Mutations in an antibody Fv designed against a heavy metal translocating P-type ATPase

The target was a heavy metal translocating P-type ATPase from Gloeothece, possibly a single domain of it.

Target sequence: MEYDVVHQVPGRVRYRIPQLAHDPELVENLQFLLGREEYVTEVRIKPFASSLVVSYQTESLSAEKVQTQLENLFKIADLVFPKEVQKKP

Starting Fv, numbered sequentially along each chain: VH: EVQLVESGGGLVQPGGSLRLSCAASGFTVSDYWIHWVRQAPGKGLEWVARIKSDTGKIRYADSVKGRFTISADTSKNTAYLQMNSLRAEDTAVYYCARFNEDDENPLTGFLYWGQGTLVTVSS VL: DIQMTQSPSSLSASVGDRVTITCRASQDLSVLSGYALAWYQQKPGKAPKLLIYWATTLQSGVPSRFSGSGSGTDFTLTISSLQPEDFATYYCQQYLGGDATFGQGTKVEIK

Co-folded model of the target and the binder:
């Protein structure tokens, strides 16, 4: 998965991910995976703008470690199966 | 019970073609990534390709790009590896494999493997 | 592309020995509050058997003498008391990248 860091400040990072514009399963997988991460406080995805914004805690992980975990999560996001994420609250 | 059964291996000359099958039971092939992993005689494991057939997503190792094609037929619950332009270094046992997934751990390694099918590329 | 390096390539040990095998990744494997790393056992003529995933989690049905440890790029498989059925080849594997790559293997032989 191709991505670029567009903007970042402590506690917030914006990625450009072209695949978001044509892969609704990726969007769904990213929302599921990021929603499970305790260090993540907010997620905004604008698929047609190829934009992902992640807000995160700075208390327990450095910005560098958060960025490493986010970018590694991008590598596995295609491997998450929608069947296991079909939760009915 | 989840099972994977490979077939289609055999002896083929360099430059030849062969199609491997991975017949699945106990799960629906289109719901999961199906992987091919090979092992040359006396050597280690090498990942080859993967497919998620419901989304059409496919990935190949650089060593096989342009020569191998992974596909699936959901009506037969079977994945395939079409191998063209075969070389001596493609000689291996070919396994198909699937991740073990649960609600807590979506990626849990390759729990499910077939028995393997031997491909020998020799003059 | 993530390279996996195992050490040693082979070792000789006796029943009852404690055995350690190490694995180094070329990149940090941190993801989902764990590490995308698995360990497999393989006996001749058989498919690999999953022992450990997420670096430390023991697969169901695997004996408790097997354990995984490590973090970041450096990981270890430990067999606390080697049994006759444990003589096999062991592989680590990263599954973080799309191209799941394996270490070259460690053959554990009878001394």
């Amino acid at each position: 998965m191709e991505y670029d860091v567009v903007h970042q400040v402590p506690g917030r990072v914006r990625y450009r991910i072209p695949q978001l514009a044509h892969d609704p399963e990726l969007v769904e997988n990213l929302q599921f995976l990021l929603g499970r991460e305790e260090y993540v406080t907010e997620v905004r995805i604008k698929p047609f703008a190829s934009s992902l914004v992640v807000s995160y805690q700075t208390e327990s992980l450095s910005a560098e470690k958060v960025q490493t975990q986010l970018e590694n999560l991008f590598k596995i996001a295609d491997l998450v199966f929608p069947k296991e994420v079909q939760k009915k609250p | 019970e989840v099972q994977l059964v490979e077939s289609g291996g055999g002896l083929v000359q360099p430059g030849g073609s062969l199609r491997l099958s991975c017949a699945a039971s106990g799960f629906t092939v289109s719901d999961y990534w199906i992987h091919w992993v090979r092992q040359a005689p006396g050597k280690g494991l090498e990942w080859v390709a993967r497919i998620k057939s419901d989304t059409g997503k496919i990935r190949y190792a650089d060593s096989v790009k342009g020569r191998f094609t992974i596909s699936a037929d959901t009506s037969k619950n079977t994945a395939y590896l079409q191998m063209n332009s075969l070389r001596a270094e493609d000689t291996a046992v070919y396994y198909c494999a699937r991740f073990n997934e649960d609600d807590e751990n979506p990626l849990t390694g390759f729990l499910y493997w077939g028995q393997g099918t031997l491909v020998t590329v020799s003059s | 592309d993530i390279q996996m390096t195992q050490s040693p390539s082979s070792l000789s040990a006796s029943v009852g020995d404690r055995v350690t095998i190490t694995c180094r990744a070329s990149q940090d494997l941190s993801v989902l509050s764990g590490y995308a790393l698995a360990w497999y056992q393989q006996k001749p003529g058989k498919a690999p058997k999953l022992l450990i995933y997420w670096a430390t989690t023991l697969q169901s049905g695997v004996p408790s003498r097997f354990s995984g440890s490590g973090s970041g790029t450096d990981f270890t498989l430990t067999i606390s008391s080697l049994q006759p059925e444990d003589f096999a080849t062991y592989y680590c594997q990263q599954y973080l990248g799309g191209d799941a790559t394996f270490g070259q293997g460690t053959k554990v032989e009878i001394k």

Every structure and binding outcome described here was predicted by computation, and none was measured.

The first step combined heavy D31Y with light L29V and S30T. Heavy Asp31 had grazed target Phe81 and light Leu29 had grazed target Asn72, while light Ser30 lay against target Gln69 and hydrogen-bonded through its backbone to Asn72. The predictions suggested that these mutations might leave the binder about as potent as the parent sequence, meaning the best design so far, and they were set aside. Both light-chain replacements reproduced the old contacts, and heavy Tyr31 only brushed target Lys88 and Pro89.

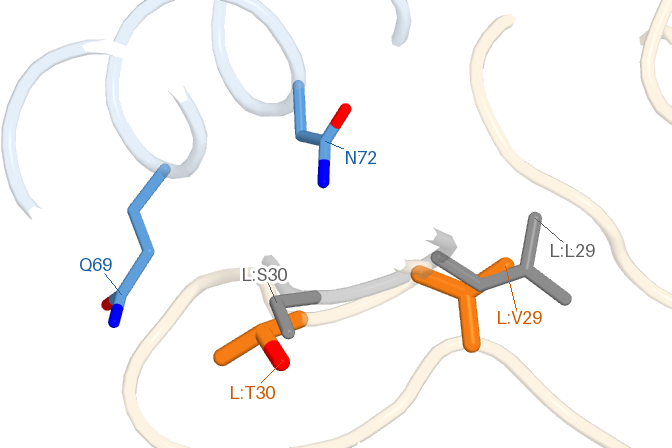
Light S30T and L29V beside target Gln69 and Asn72, with old side chains in gray, new ones in orange and target residues in blue. Throughout, dashed lines are the polar contacts of just the one model drawn; some don't hold up in repeat predictions, and the text doesn't count them.

Heavy W33V replaced a tryptophan that had rested against target Asp78, Leu79 and Phe81 and hydrogen-bonded to the Asp78 backbone. In essence, the mutation pushed predicted binding upward, and it was carried forward. Valine retained only the contact with Leu79. The contacts did not explain the gain, although the bulky indole may have fitted this site less comfortably than a compact hydrophobic group.

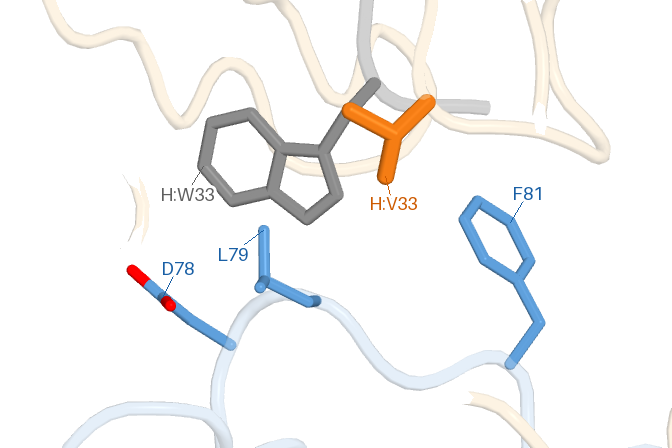
Heavy W33V with target Asp78, Leu79 and Phe81.

The next step introduced heavy E101S with light S30L and L96G. Heavy Glu101 had no stable partner, light Ser30 contacted target Gln69 and Asn72, and light Leu96 lay against target Asn72 and Lys75. So modified, the binder was predicted to bind more readily, and it became the parent sequence. Heavy Ser101 also lacked a partner, light Leu30 preserved the serine's contacts, and light Gly96 scarcely reached the target. Elsewhere, heavy Lys52 gained target Leu79, and light Leu32 exchanged target Ile76 for Leu73. Removing a negative charge near target Glu84 may have helped, but no mutation was tested alone.

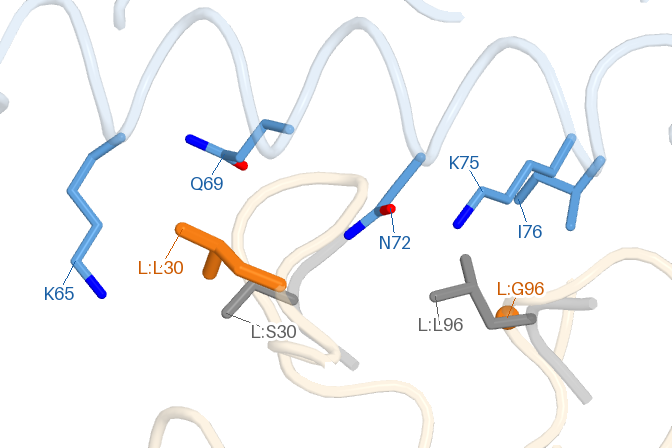
Light S30L and L96G with target Lys65, Gln69, Asn72, Lys75 and Ile76.

Heavy D54Y was then combined with light V31L and G96L. Heavy Asp54 had touched target Phe81 near the like-charged Glu25, light Val31 had packed against target Asn72 and Leu73, and light Gly96 made only glancing contacts. When introduced into this binder, the mutations greatly impaired predicted binding and were discarded. Heavy Tyr54 kept Phe81, light Leu31 added target Ile76, and light Leu96 regained target Asn72 and Lys75. Heavy Lys52, however, left target Asp78 and Leu79 and bonded to the Val80 backbone, suggesting that the added bulk disturbed neighboring side chains.

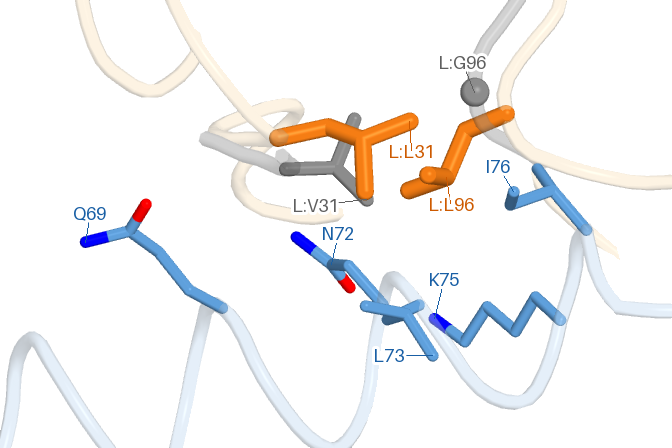
Light V31L and G96L with target Asn72, Leu73, Lys75 and Ile76.

Light L32I altered a leucine nestled among target Leu33, Glu37 and Leu73. In the models it appeared to impair binding severely, so leucine was retained. Isoleucine kept Leu33 and Glu37 and added a backbone hydrogen bond to the latter, but it lost Leu73, and light Ser33 lost its backbone bond to target Gln69. Branching next to the backbone probably suited this site poorly, despite the similar hydrophobicity.

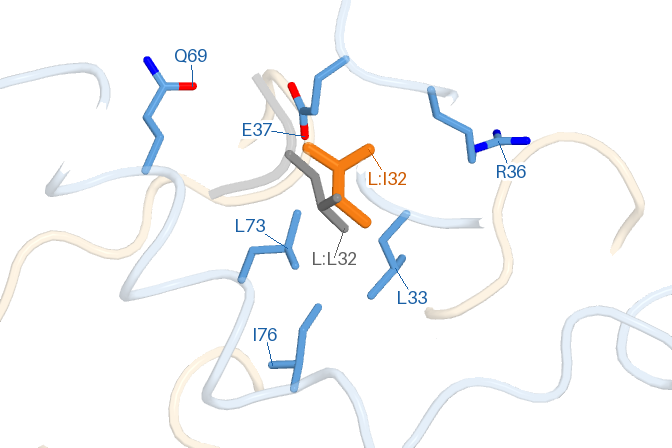
Light L32I with target Leu33, Glu37, Gln69 and Leu73.

Light G97V added a side chain where glycine had skimmed target Lys75 and Ile76. The variant's predicted grip loosened sharply, and the parent sequence stood. Valine made only marginal contacts, while heavy Lys52 lost its packing against target Asp78 and Leu79, and heavy Asp54 lost Phe81. Such distant effects suggested that the size or flexibility of glycine helped the two chains sit together on the target.

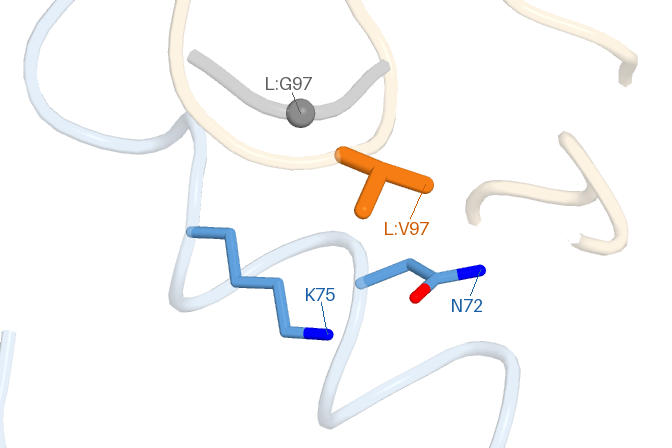
Light G97V with target Asn72 and Lys75.

The following step joined heavy T55W to light D28S and L32V. Heavy Thr55 had brushed target Glu25, and light Leu32 occupied its site beside target Leu33 and Leu73. Light Asp28 had formed a salt bridge with target Lys65, packed against Thr68 and made a backbone hydrogen bond to Asn72. The mutations were predicted to render the binder far less potent than the parent sequence and were dropped. No reliable binding arrangement emerged, so a lost salt bridge and an underfilled leucine site remained only possible causes.

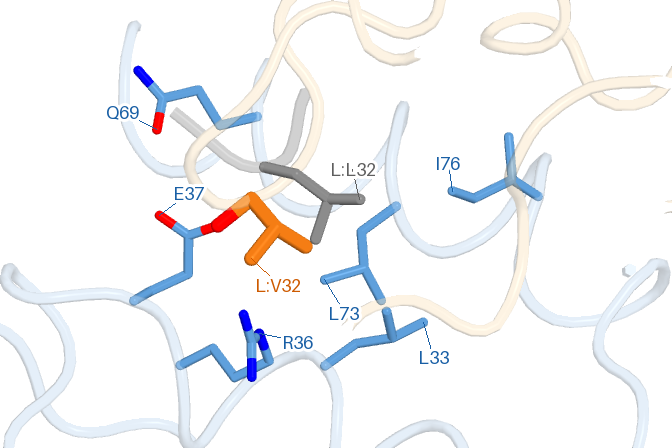
Light L32V with target Leu33, Glu37, Leu73 and Ile76.

Heavy K52A, D54Y and E104V came next. Heavy Lys52 had paired with target Glu25 while lying across Asp78, Leu79 and Phe81; heavy Asp54 touched Phe81, and the heavy Glu104 backbone bonded to target Arg36. Overall, the set pushed modelled binding steeply downward and was not kept. Ala52 scarcely reached Asp78, Tyr54 lay against Glu25, and Val104 lost the Arg36 bond. Removing the lysine was a plausible cause, since it offered both a complementary charge and a long aliphatic stem, but its effect was not isolated.

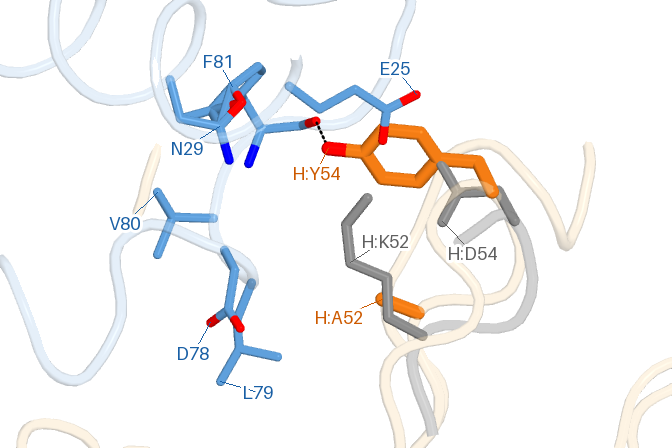
Heavy K52A and D54Y with target Glu25, Asp78, Leu79 and Phe81.

Heavy D102N neutralized an aspartate with no persistent target contact. With this mutation the binder was expected to bind much less readily, and the parent sequence was unchanged. Asparagine found no partner either. Heavy Lys52 lost target Asp78 and light Ser33 lost its bond to target Gln69, but nothing at the mutated position explained so large an effect.

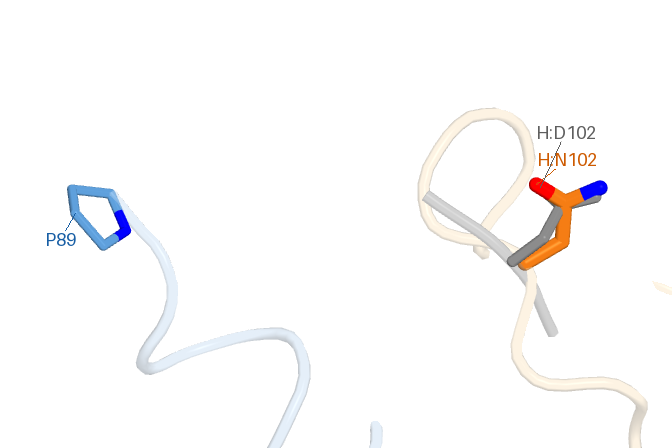
Heavy D102N with target Pro89.

Light Y95F removed the hydroxyl from a tyrosine in faint contact with target Ile76. When introduced, it had essentially no effect on predicted binding and was not adopted. Phenylalanine grazed target Ile76 and Leu79, and some heavy-chain contacts rearranged. The hydroxyl therefore seemed to contribute little.

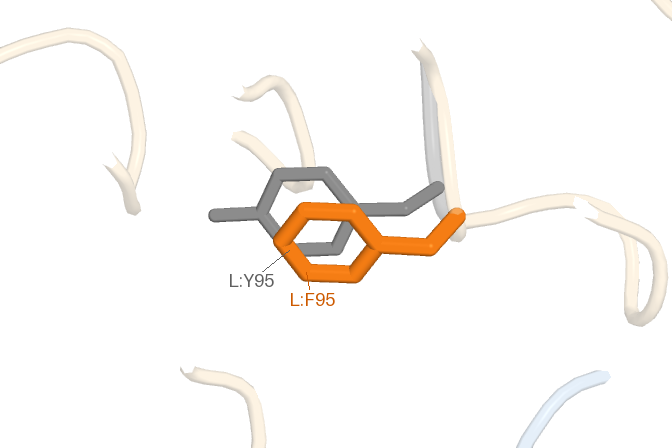
Light Y95F, with no target residue near enough to be drawn.

Heavy D54E was tried with light D28Q and S33Y. Heavy Asp54 had sat by target Glu25 and Phe81, light Asp28 had paired with target Lys65, and light Ser33 had hydrogen-bonded to target Glu37 and, through its backbone, to Gln69. The combination appeared to impair computed binding greatly and was rejected. The complex could not be modelled with confidence. Glutamine would have forfeited the salt bridge, and tyrosine may have been too large for the serine's polar niche.

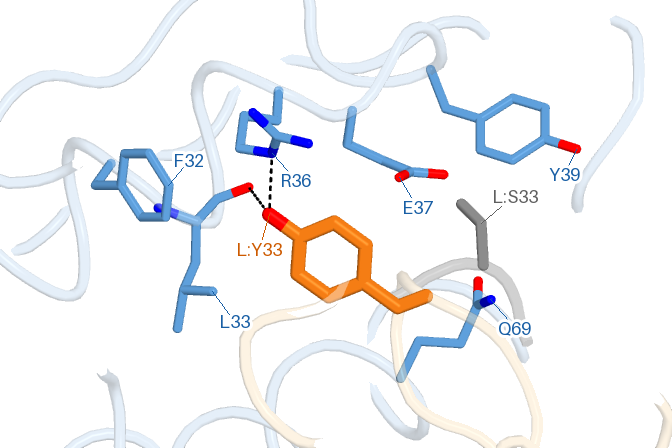
Light S33Y with target Leu33, Arg36, Glu37, Tyr39 and Gln69.

Another step combined heavy D102N and E104Y with light G96L. Heavy Asp102 had no steady partner, the heavy Glu104 backbone bonded to target Arg36, and light Gly96 skimmed target Asn72, Lys75 and Ile76. The predicted grip of this variant tightened, and it became the parent sequence. Heavy Asn102 and Tyr104 lightly touched target Val85 and Arg36, respectively, light Leu96 packed against Asn72, and heavy Pro106 gained target Leu33. Because D102N and G96L had each appeared in much poorer variants, either the tyrosine outweighed them or their effects depended on context.

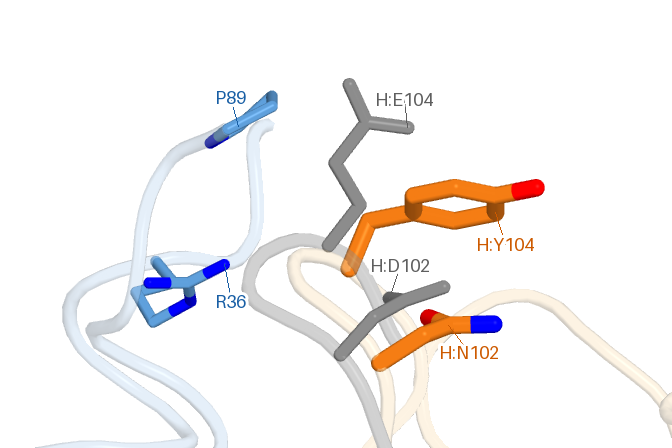
Heavy E104Y and D102N with target Arg36 and Pro89.

Heavy Y32N, R50K and D103N followed. Heavy Tyr32 had rested on target Glu84 and heavy Arg50 on target Leu79, while the heavy Asp103 backbone bonded to target Arg36. The models indicated that the mutations might render the binder far less potent than the parent sequence, which was retained. The binder shifted on the target: Lys50 paired with target Asp78 and touched Phe81, but Asn32 lost contact, Asn103 only grazed target Asn29, and heavy Pro106 left target Leu33. The new salt bridge apparently could not offset the displacement.

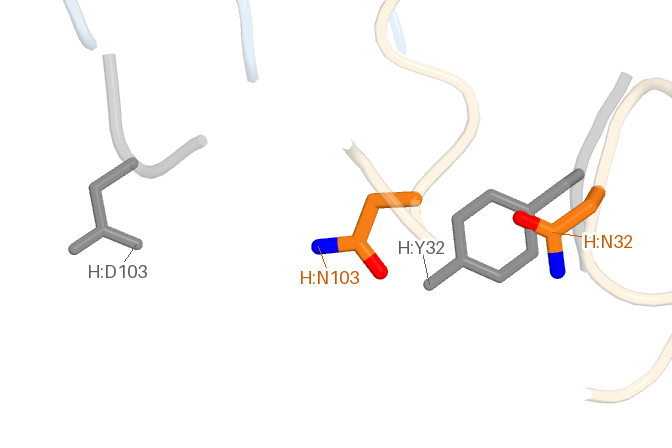
Heavy D103N and Y32N, with the old binder superimposed on the new pose and no target residue near enough to be drawn.

Heavy N100E and S101R were introduced with light T56S. Of the original residues, only heavy Ser101 had reached the target, brushing Glu84. Taken together, the mutations pushed predicted binding upward and were kept. Heavy Arg101 packed against target Phe81 and Glu84 and formed a salt bridge with the latter, and the heavy Tyr104 backbone bonded to target Arg36. Heavy Glu100 and light Ser56 made no stable target contact. A long cationic side chain beside a carboxylate and an aromatic ring offered a plausible explanation, though the arginine was not tested alone.

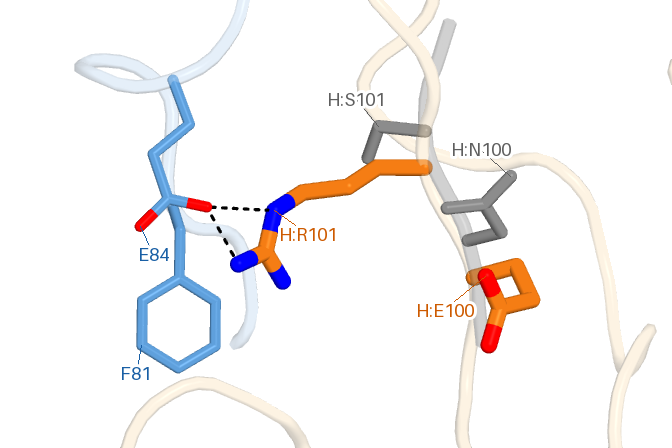
Heavy S101R and N100E with target Phe81 and Glu84.

Light L32F placed an aromatic ring where leucine had contacted target Leu33, Glu37 and Leu73. Carrying it, the binder was predicted to bind less readily, and it was set aside. Phenylalanine kept Leu33 and Leu73 and reached target Ile76, but left Glu37. Light Ser33 also lost its hydrogen bonds to Glu37, and heavy Pro106 lost target Leu33, suggesting that the ring displaced its neighbors.

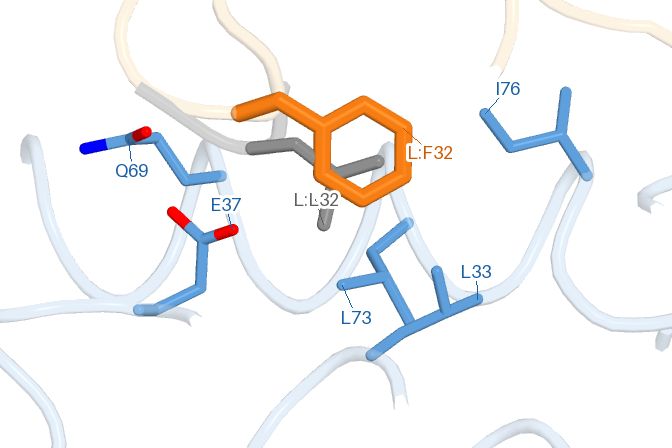
Light L32F with target Leu33, Glu37, Leu73 and Ile76.

The best design thus carried heavy W33V, N100E, E101R, D102N and E104Y with light S30L and T56S, light position 96 having returned to leucine. It was predicted to bind far better than the starting Fv, with a confidently modelled interface.

Final sequence: VH: EVQLVESGGGLVQPGGSLRLSCAASGFTVSDYVIHWVRQAPGKGLEWVARIKSDTGKIRYADSVKGRFTISADTSKNTAYLQMNSLRAEDTAVYYCARFERNDYNPLTGFLYWGQGTLVTVSS VL: DIQMTQSPSSLSASVGDRVTITCRASQDLLVLSGYALAWYQQKPGKAPKLLIYWASTLQSGVPSRFSGSGSGTDFTLTISSLQPEDFATYYCQQYLGGDATFGQGTKVEIK

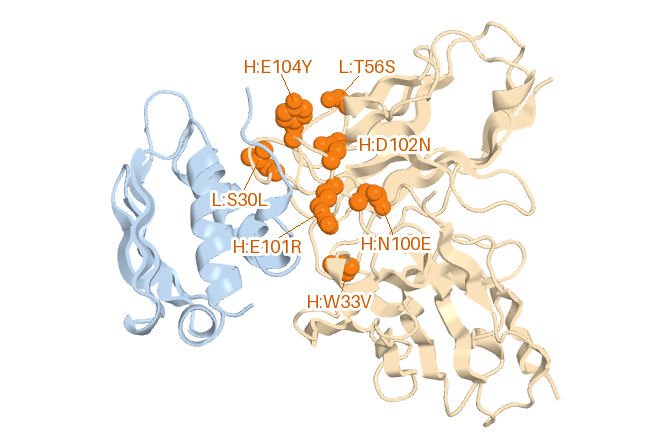
The final complex, with the target in pale blue, the binder in pale orange and side chains that differ from the start as orange spheres.

The predictions favored a first light-chain loop that covered target Leu33, Leu73 and Ile76 with aliphatic side chains, supplied by light Val31 and Leu32. Leucine was preferred at position 32 over both isoleucine and phenylalanine. Polar contacts framed this patch, with acidic light Asp28 facing target Lys65, small light Ser33 bonding to target Glu37, and the loop backbone bonding to target Asn72 and Gln69.

On the heavy chain, the favored design set long basic residues against target carboxylates: Lys52 at Glu25, Lys57 at Asp23 and Arg101 at Glu84. Heavy Pro106 and Leu107 added nonpolar packing, and valine was preferred to tryptophan at heavy position 33. The predictions argued against valine in place of light Gly97 and, less directly because the mutations came in groups, against removing the charge of heavy Lys52 or light Asp28 or enlarging heavy Asp54 or light Ser33.